# Designing a minibinder against a Photorhabdus immunity protein

The target is an Immunity protein 35 domain-containing protein from Photorhabdus, or possibly one domain of it.

Target sequence: MNISKSIINFSKRRNIDIEILELDGVNQVWFSQIDKNGEVYSEPLFTMFNNQNDLTWKGNIYLPIEIKEELPATISSERKLKEVIKFLEKELAHVCI

Starting binder sequence: HKRRKVKRIPLKKAEEILKKQPKIYAAILKKGKAAFKSGEAKDEDEFIDVMFDALEKMAEELGNEAAEMLLAVTNKQLKEVLKKLQ

Predicted structure:
């Protein structure tokens, strides 16, 4: 799935970093918190597989289980990705500062 | 995996930029108001997102340095600056 610079910026201004990478031959996307000083947390909240036309769940690292249960297993559009990012911003404001 | 850092500026700096750049402030506010009137922006968050879209165009298409600096704030910060500038 192509992730535009615009959506990366949309996420950054909500204190969520989206990193697109290939690690050990696996195309993936990392969702991480950004702290008050602009530093990206060293470990992501969660990761997704970056497939040609969608993102599918890969692994939970630091995301609270209650929030994980509300997330879709598949994200197939920028609209849905924006909805997920907005949800994460609101939920994480109460759990992580 | 390595640590990364995102550019940020303080809320007070963003306020100073908008006060010194009334044409930028008027332009992004006009875009937000137009989107709200048309129904494309349904709430305050979407109003702010439209203002950021306008800033992105100014920074990328026009090379506007003040607009580029303003992209280094959060949605919450821009909301707060707008309340102060009313």
């Amino acid at each position: 799935m192509n992730i535009s610079k615009s959506i990366i910026n949309f996420s950054k201004r909500r204190n969520i970093d989206i990193e697109i990478l290939e690690l050990d031959g696996v195309n993936q996307v990392w969702f991480s918190q950004i702290d008050k000083n602009g530093e990206v947390y060293s470990e992501p909240l969660f990761t997704m597989f970056n497939n040609q036309n969608d993102l599918t769940w890969k692994g939970n690292i630091y995301l609270p289980i209650e929030i994980k249960e509300e997330l879709p297993a598949t994200i197939s559009s920028e609209r849905k990705l924006k909805e997920v990012i907005k949800f994460l911003e609101k939920e994480l404001a109460h759990v992580c500062i | 995996h390595k640590r990364r850092k995102v550019k940020r500026i303080p809320l007070k700096k963003a306020e100073e930029i908008l006060k010194k750049q009334p044409k930028i402030y008027a332009a992004i506010l006009k875009k937000g108001k137009a989107a709200f009137k048309s129904g494309e922006a349904k709430d305050e968050d979407e109003f702010i997102d439209v203002m950021f879209d306008a800033l992105e165009k100014m920074a990328e298409e026009l090379g506007n340095e003040a607009a580029e600096m303003l992209l280094a704030v959060t949605n919450k910060q821009l909301k707060e600056v707008l309340k102060k500038l009313q």

Every structure and binding outcome here is a computer prediction rather than a measurement.

## The binder's framework and the edge of the interface

Could Q21N+A66P cost the starting binder some of its grip? No, the predicted grip stays about as before, and the starting design remains the current lead. Binder position 21 lies in a loop and 66 in helix 4, and neither holds a contact with the target before or after. Elsewhere, binder E56 gains a hydrogen bond to target N9, with no evident benefit.

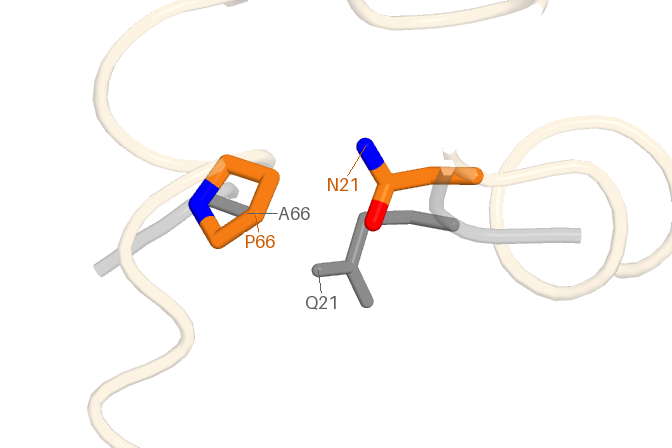
Q21N+A66P, with old side chains in gray and new ones in orange; target residues, blue in close-ups, are too distant to appear here. Only one of the repeated predictions is pictured each time, with dashes for its possible hydrogen bonds; only those that persist from model to model count as bonds in the text.

Would you expect I24V+L78M to loosen the binder's hold? It tightens the predicted hold, and this design becomes the current lead. The two binder positions, in helices 2 and 5, make no lasting contact with the target in either form, so contacts don't explain the gain. Internal packing may change, but we cannot credit either mutation alone.

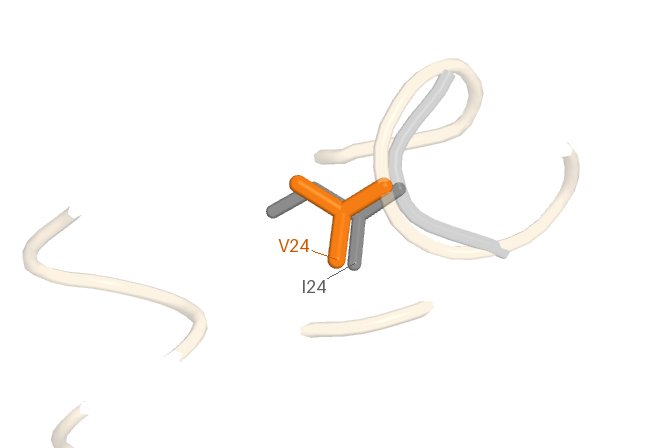
I24V, with no target residue near enough to draw.

Suppose your budget covers only designs that improve binding. Does D45P qualify? It doesn't; predicted binding goes down. In binder helix 3, D45 grazes target R14, and proline loses even that. Removing a negative charge near an arginine may be the cost, or proline may disturb the helix.

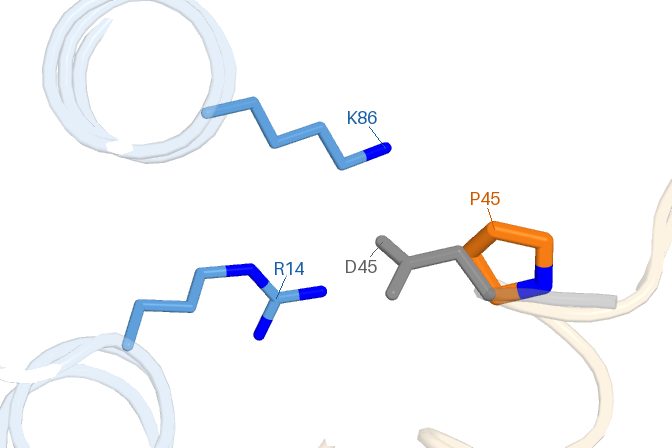
D45P beside target R14 and K86.

Does V73F leave binding unchanged? No, computed binding falls sharply. At this binder loop position, valine and phenylalanine alike only brush target R13, so the contacts offer no explanation. Perhaps the loop cannot house the larger ring without shifting.

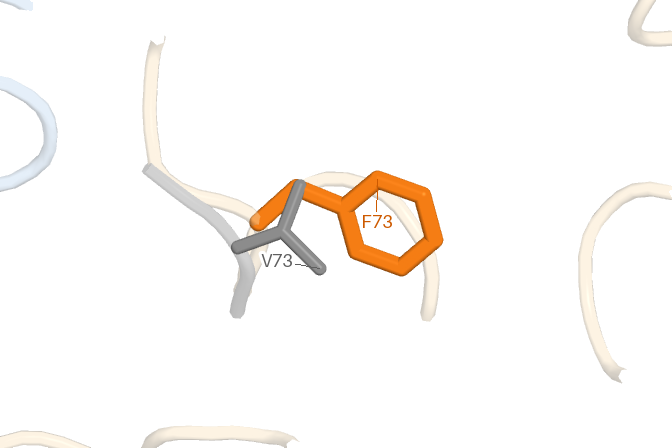
V73F, with no target residue within drawing range.

## Binder helix 3 and target R13

Gain, loss or no change from F52Y+D53R? A large predicted loss. Binder Y52 rests against target R13 as F52 did, while R53 gives up the faint contact D53 had with target S6. The salt bridge from binder E46 to target K86 also goes, along with a hydrogen bond from binder N75 to R13. A new positive charge may suit this arginine-bearing surface poorly, though the added hydroxyl could matter too.

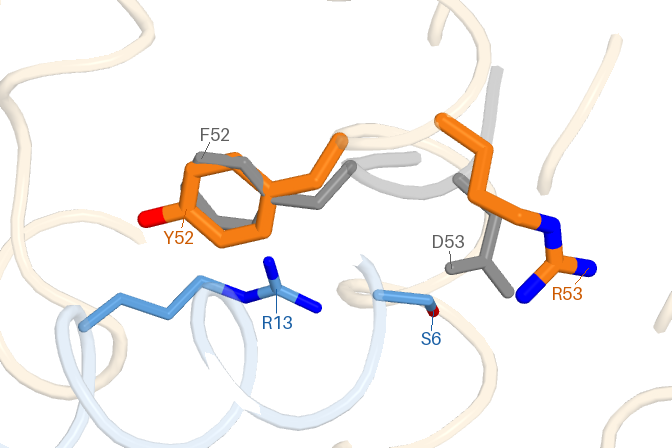
F52Y+D53R with target S6 and R13.

Should we consider D49Q+E56T a downgrade from the current lead? Yes, a steep one in the prediction. Binder D49 lies against target F10 and forms salt bridges with R13 and R14; neutral glutamine manages only a hydrogen bond to R13. Binder T56 loses the glutamate's links to target N9 and R13, and binder E46 parts from target K86. The likely lesson is that these arginines need negative charge opposite them.

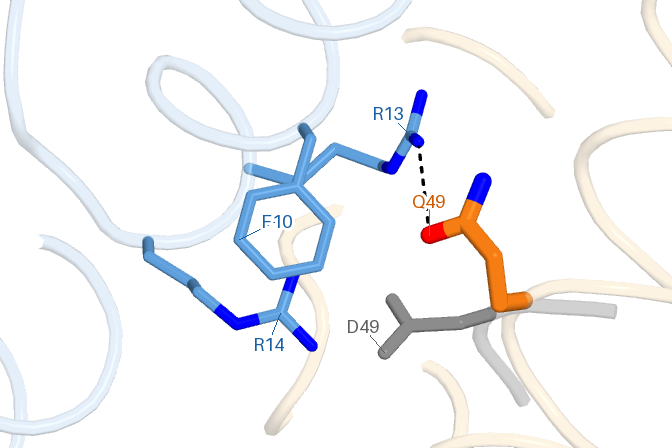
D49Q facing target F10, R13 and R14.

## The binder's N-terminal loop

Could K5N weaken the binder's grip? No, the modelled grip is much the same, and the current lead keeps its lysine. Either residue at binder position 5 leans on target E39. The lysine forms no salt bridge there, which may be why its charge is dispensable.

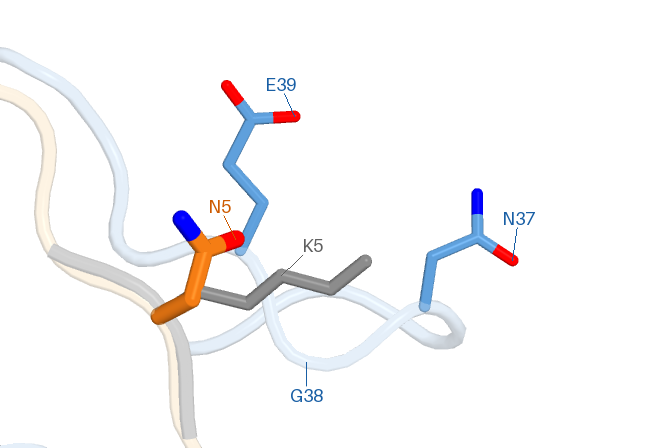
K5N alongside target N37, G38 and E39.

Would you expect the hold to loosen with R8M? Yes, the predicted hold loosens greatly. Binder R8 hydrogen-bonds to the backbone of target K12 and to N15. Methionine settles against target G38 instead, as does binder V6. Its side chain cannot donate hydrogen bonds, and the added packing appears to be a poor substitute.

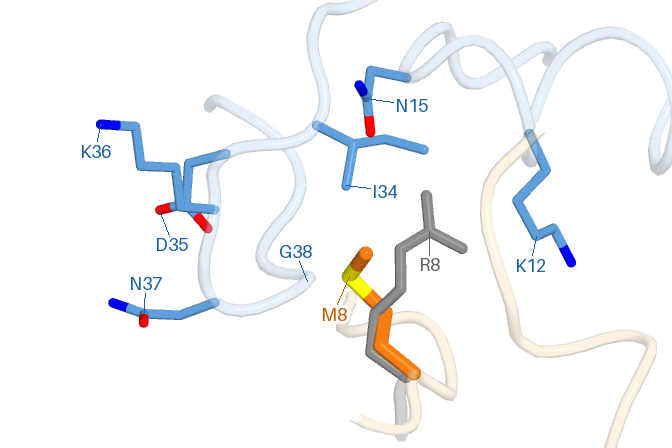
R8M among target K12, N15 and residues I34 through G38.

## Binder helices 3 and 5 and the N-terminal loop

If only improvements are worth paying for, does N75Q qualify? It does; predicted binding goes up, and the mutation joins I24V+L78M in the current lead. In binder helix 5, Q75 retains the asparagine's hydrogen bonds to target R13, including one between backbones, and now also lies against R13 and R14. The extra methylene plausibly supplies the reach. Meanwhile binder D45 gains a salt bridge to target K86, while binder R3 and E60 lose theirs to target E39 and K5, respectively.

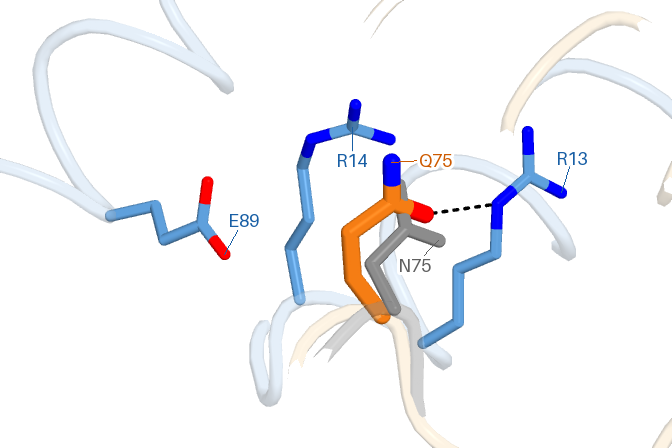
N75Q with target R13, R14 and E89.

Does V6I+F52H leave binding where it is? No, modelled binding drops a long way. Binder I6 preserves valine's contacts with target K12, I34 and G38 and adds V40, and binder H52 still meets target R13. Yet binder D45 loses its bridge to target K86, and binder Q75 its packing with R14. Isoleucine may crowd its site, or histidine may support R13 less well; this pair cannot tell us which.

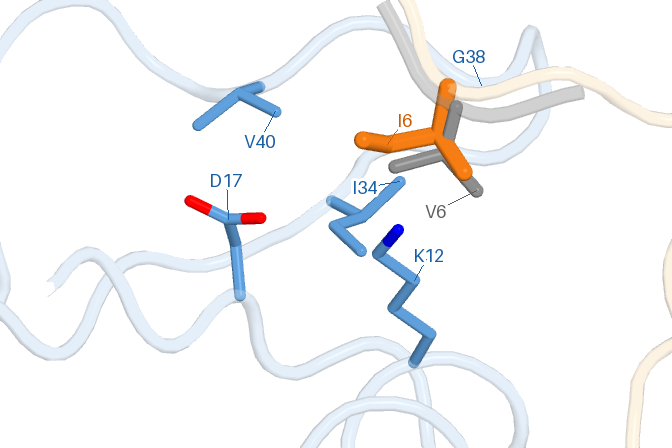
V6I amid target K12, D17, I34, G38 and V40.

Is D45Y+Q75E a gain, a loss or neither? A heavy computed loss. Binder E75 forms salt bridges with target R13 and R14 and keeps the backbone hydrogen bond, but Y45 abandons the bridges from D45 to target R14 and K86. As with D45P, losing the aspartate is a plausible cause, although E75 may contribute. New salt bridges do not guarantee a better design.

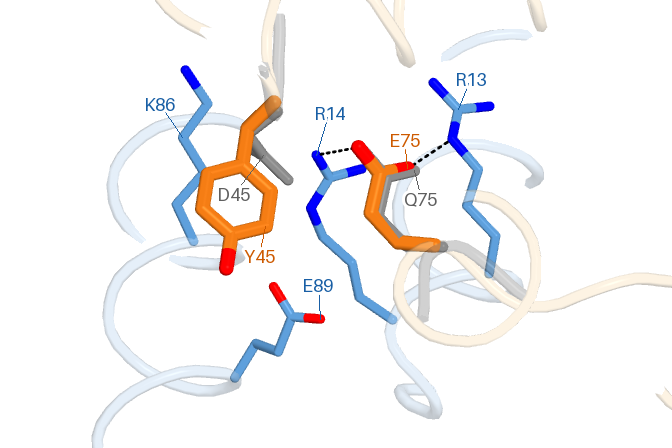
D45Y+Q75E opposite target R13, R14, K86 and E89.

Should R8A count as a downgrade? Yes, it is predicted to be a severe one. Alanine loses the hydrogen bonds to target K12 and N15 and puts nothing in their place, and binder E56 loses its bridge to target R13. Since long and short nonpolar residues both fare badly here, arginine's polar tip is probably what matters.

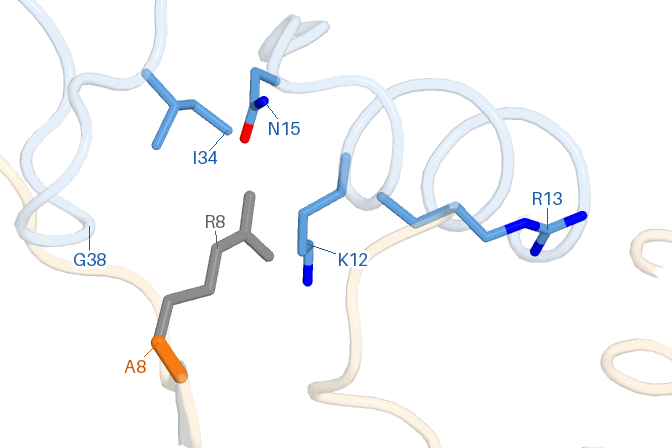
R8A near target K12, R13, N15, I34 and G38.

## Along the target's N-terminal helix

Could E56L cost the binder some grip? No, the predicted grip holds about level, and the current lead retains E56. That glutamate hydrogen-bonds to target S6 and N9 and pairs with R13, whereas leucine nestles against target K5 and S6. Binder D53 picks up a hydrogen bond to S6, and binder E60 a salt bridge to target K5. Together, the new contacts seem to compensate.

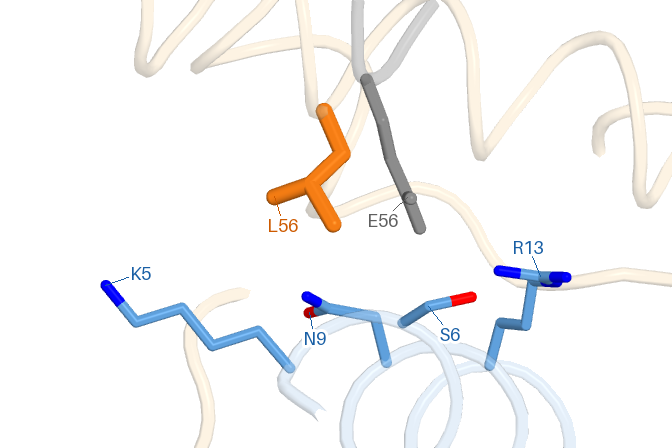
E56L beside target K5, S6, N9 and R13.

Do you expect F52D+E56R to loosen the hold? Yes, the computed hold loosens drastically. The binder cannot be placed reliably on the target, so there are no new contacts to read. The mutations remove the ring that supports target R13 and turn one of its acidic partners positive, and either change could unsettle the site.

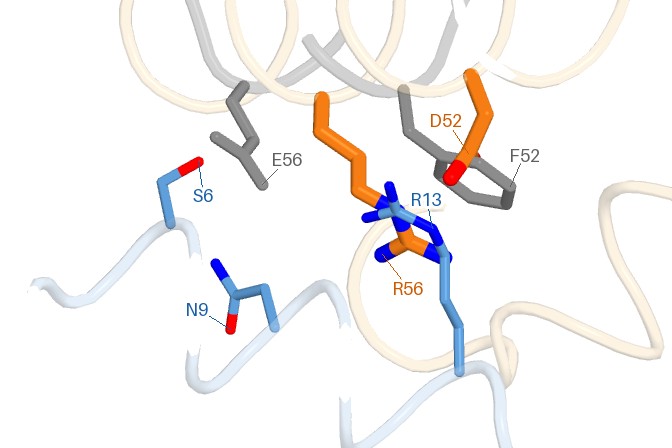
F52D+E56R laid onto the current lead's pose, with target S6, N9 and R13.

On a budget reserved for better binders, does E56D+Q75R make the cut? It doesn't; predicted binding plunges. Binder D56 loses target S6 but still reaches N9 and R13. Binder R75 keeps the backbone bond and packing and pairs with target E89, but it loses the other hydrogen bond to R13 and puts positive charge beside R14. Binder D45 also loses its bridges to target R14 and K86. Disruption of this charged network is a reasonable suspect, though neither mutation is tested alone.

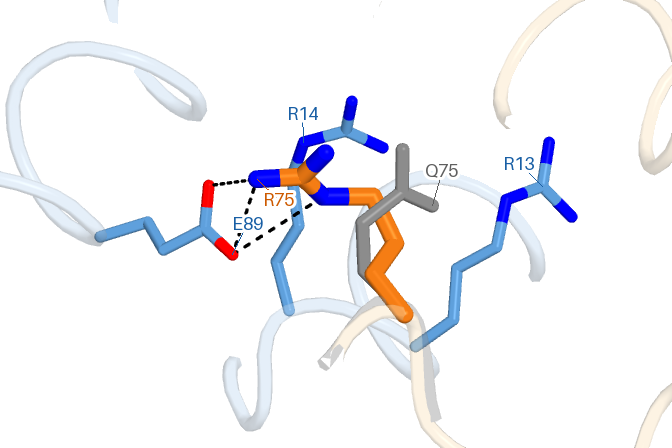
Q75R next to target R13, R14 and E89.

## The binder's N-terminal loop and helix 3

Is binding unchanged by V6A+E56G? No, modelled binding goes down. Binder A6 still touches target K12 and I34 and keeps the backbone hydrogen bond to G38, while G56 lets go of target S6, N9 and R13. Unlike leucine, glycine offers no replacement packing, and it tends to destabilize helices. Alanine's smaller surface may add to the cost.

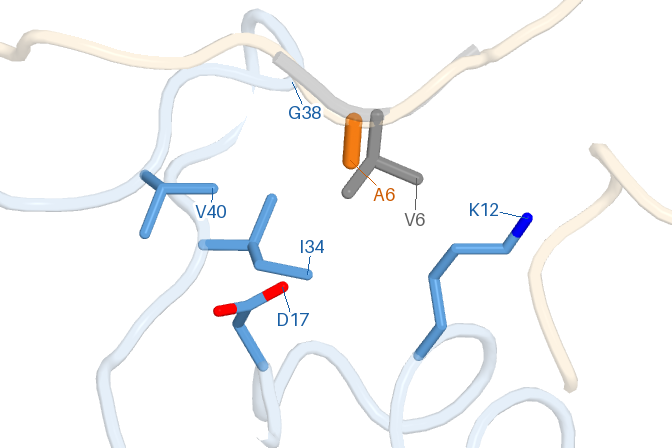
V6A with target K12, D17, I34, G38 and V40.

What does V6H+D49Y bring: gain, loss or no change? A major predicted loss, with the complex too uncertain to assign contacts. We can only infer that histidine fits poorly where valine meets target K12 and I34, or that tyrosine cannot replace the aspartate's charge beside target R13 and R14.

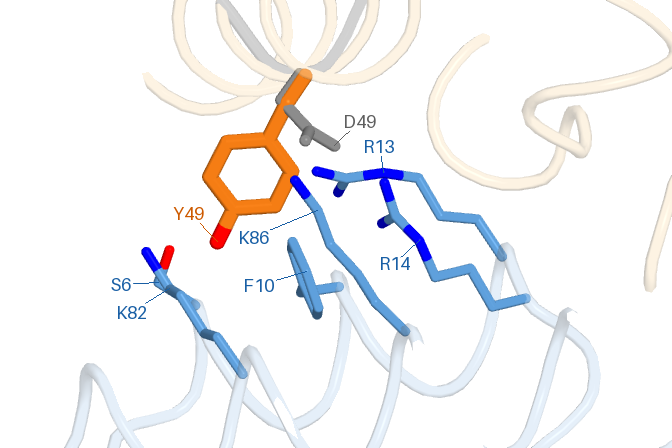
D49Y overlaid on the current lead's pose, near target S6, F10, R13, R14, K82 and K86.

Would K5V+R8Q be a step down from the current lead? Yes, a predicted downgrade. Binder V5 only skims target E39 and its neighbors, and Q8 trades the hydrogen bonds to target K12 and N15 for glancing contacts. Binder E56 also loses its bridge to target R13. Given the single mutations at these positions, losing R8 is the likelier cause.

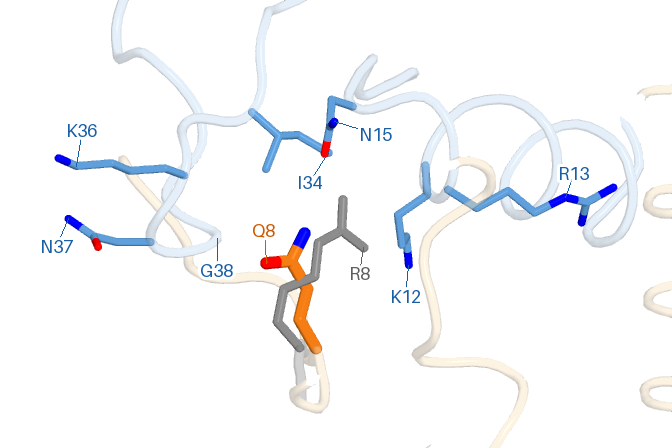
R8Q near target K12, R13, N15, I34 and K36 through G38.

## The interface as a whole

The best design carries I24V+L78M+N75Q. It is predicted to bind far better than the starting binder, and its interface is modelled with confidence.

Final binder sequence: HKRRKVKRIPLKKAEEILKKQPKVYAAILKKGKAAFKSGEAKDEDEFIDVMFDALEKMAEELGNEAAEMLLAVTQKQMKEVLKKLQ

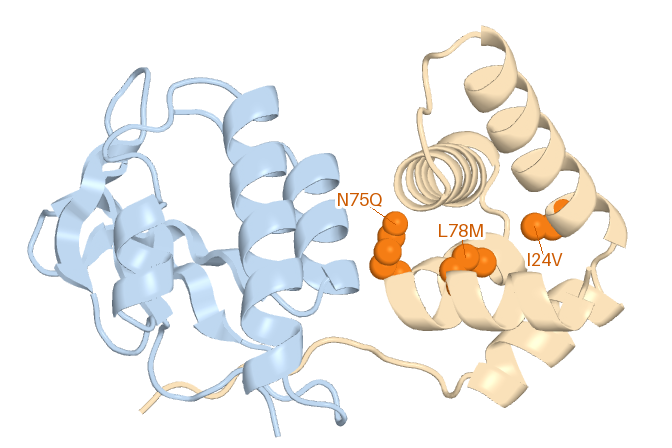
The final complex, with the target in pale blue, the binder in pale orange and the side chains changed by I24V+L78M+N75Q as orange spheres.

So what does this target want? The predictions favor surrounding its R13 and R14 with acidic, aromatic and neutral polar side chains. Binder D49 pairs with both arginines, F52 lays a ring against R13, and Q75 supplies hydrogen bonds and packing. Binder D45 links R14 with target K86, which binder E46 also engages. Position 56 is more accommodating, accepting either glutamate's polar bonds or leucine's packing.

In the binder's N-terminal loop, the predictions favor arginine at 8 for its hydrogen bonds and a compact valine at 6, while position 5 tolerates asparagine. Binder R4, never mutated, forms salt bridges with target D17 and E19 and a backbone hydrogen bond with V40. Away from the interface, V24 and M78 are worth keeping as a pair.

The clearest things to avoid are replacing binder R8, placing proline at 45 and placing phenylalanine at 73. The predictions also disfavor designs that remove the charge at 49, replace V6 or F52, or put arginine at 53, 56 or 75, although that evidence comes only from paired mutations.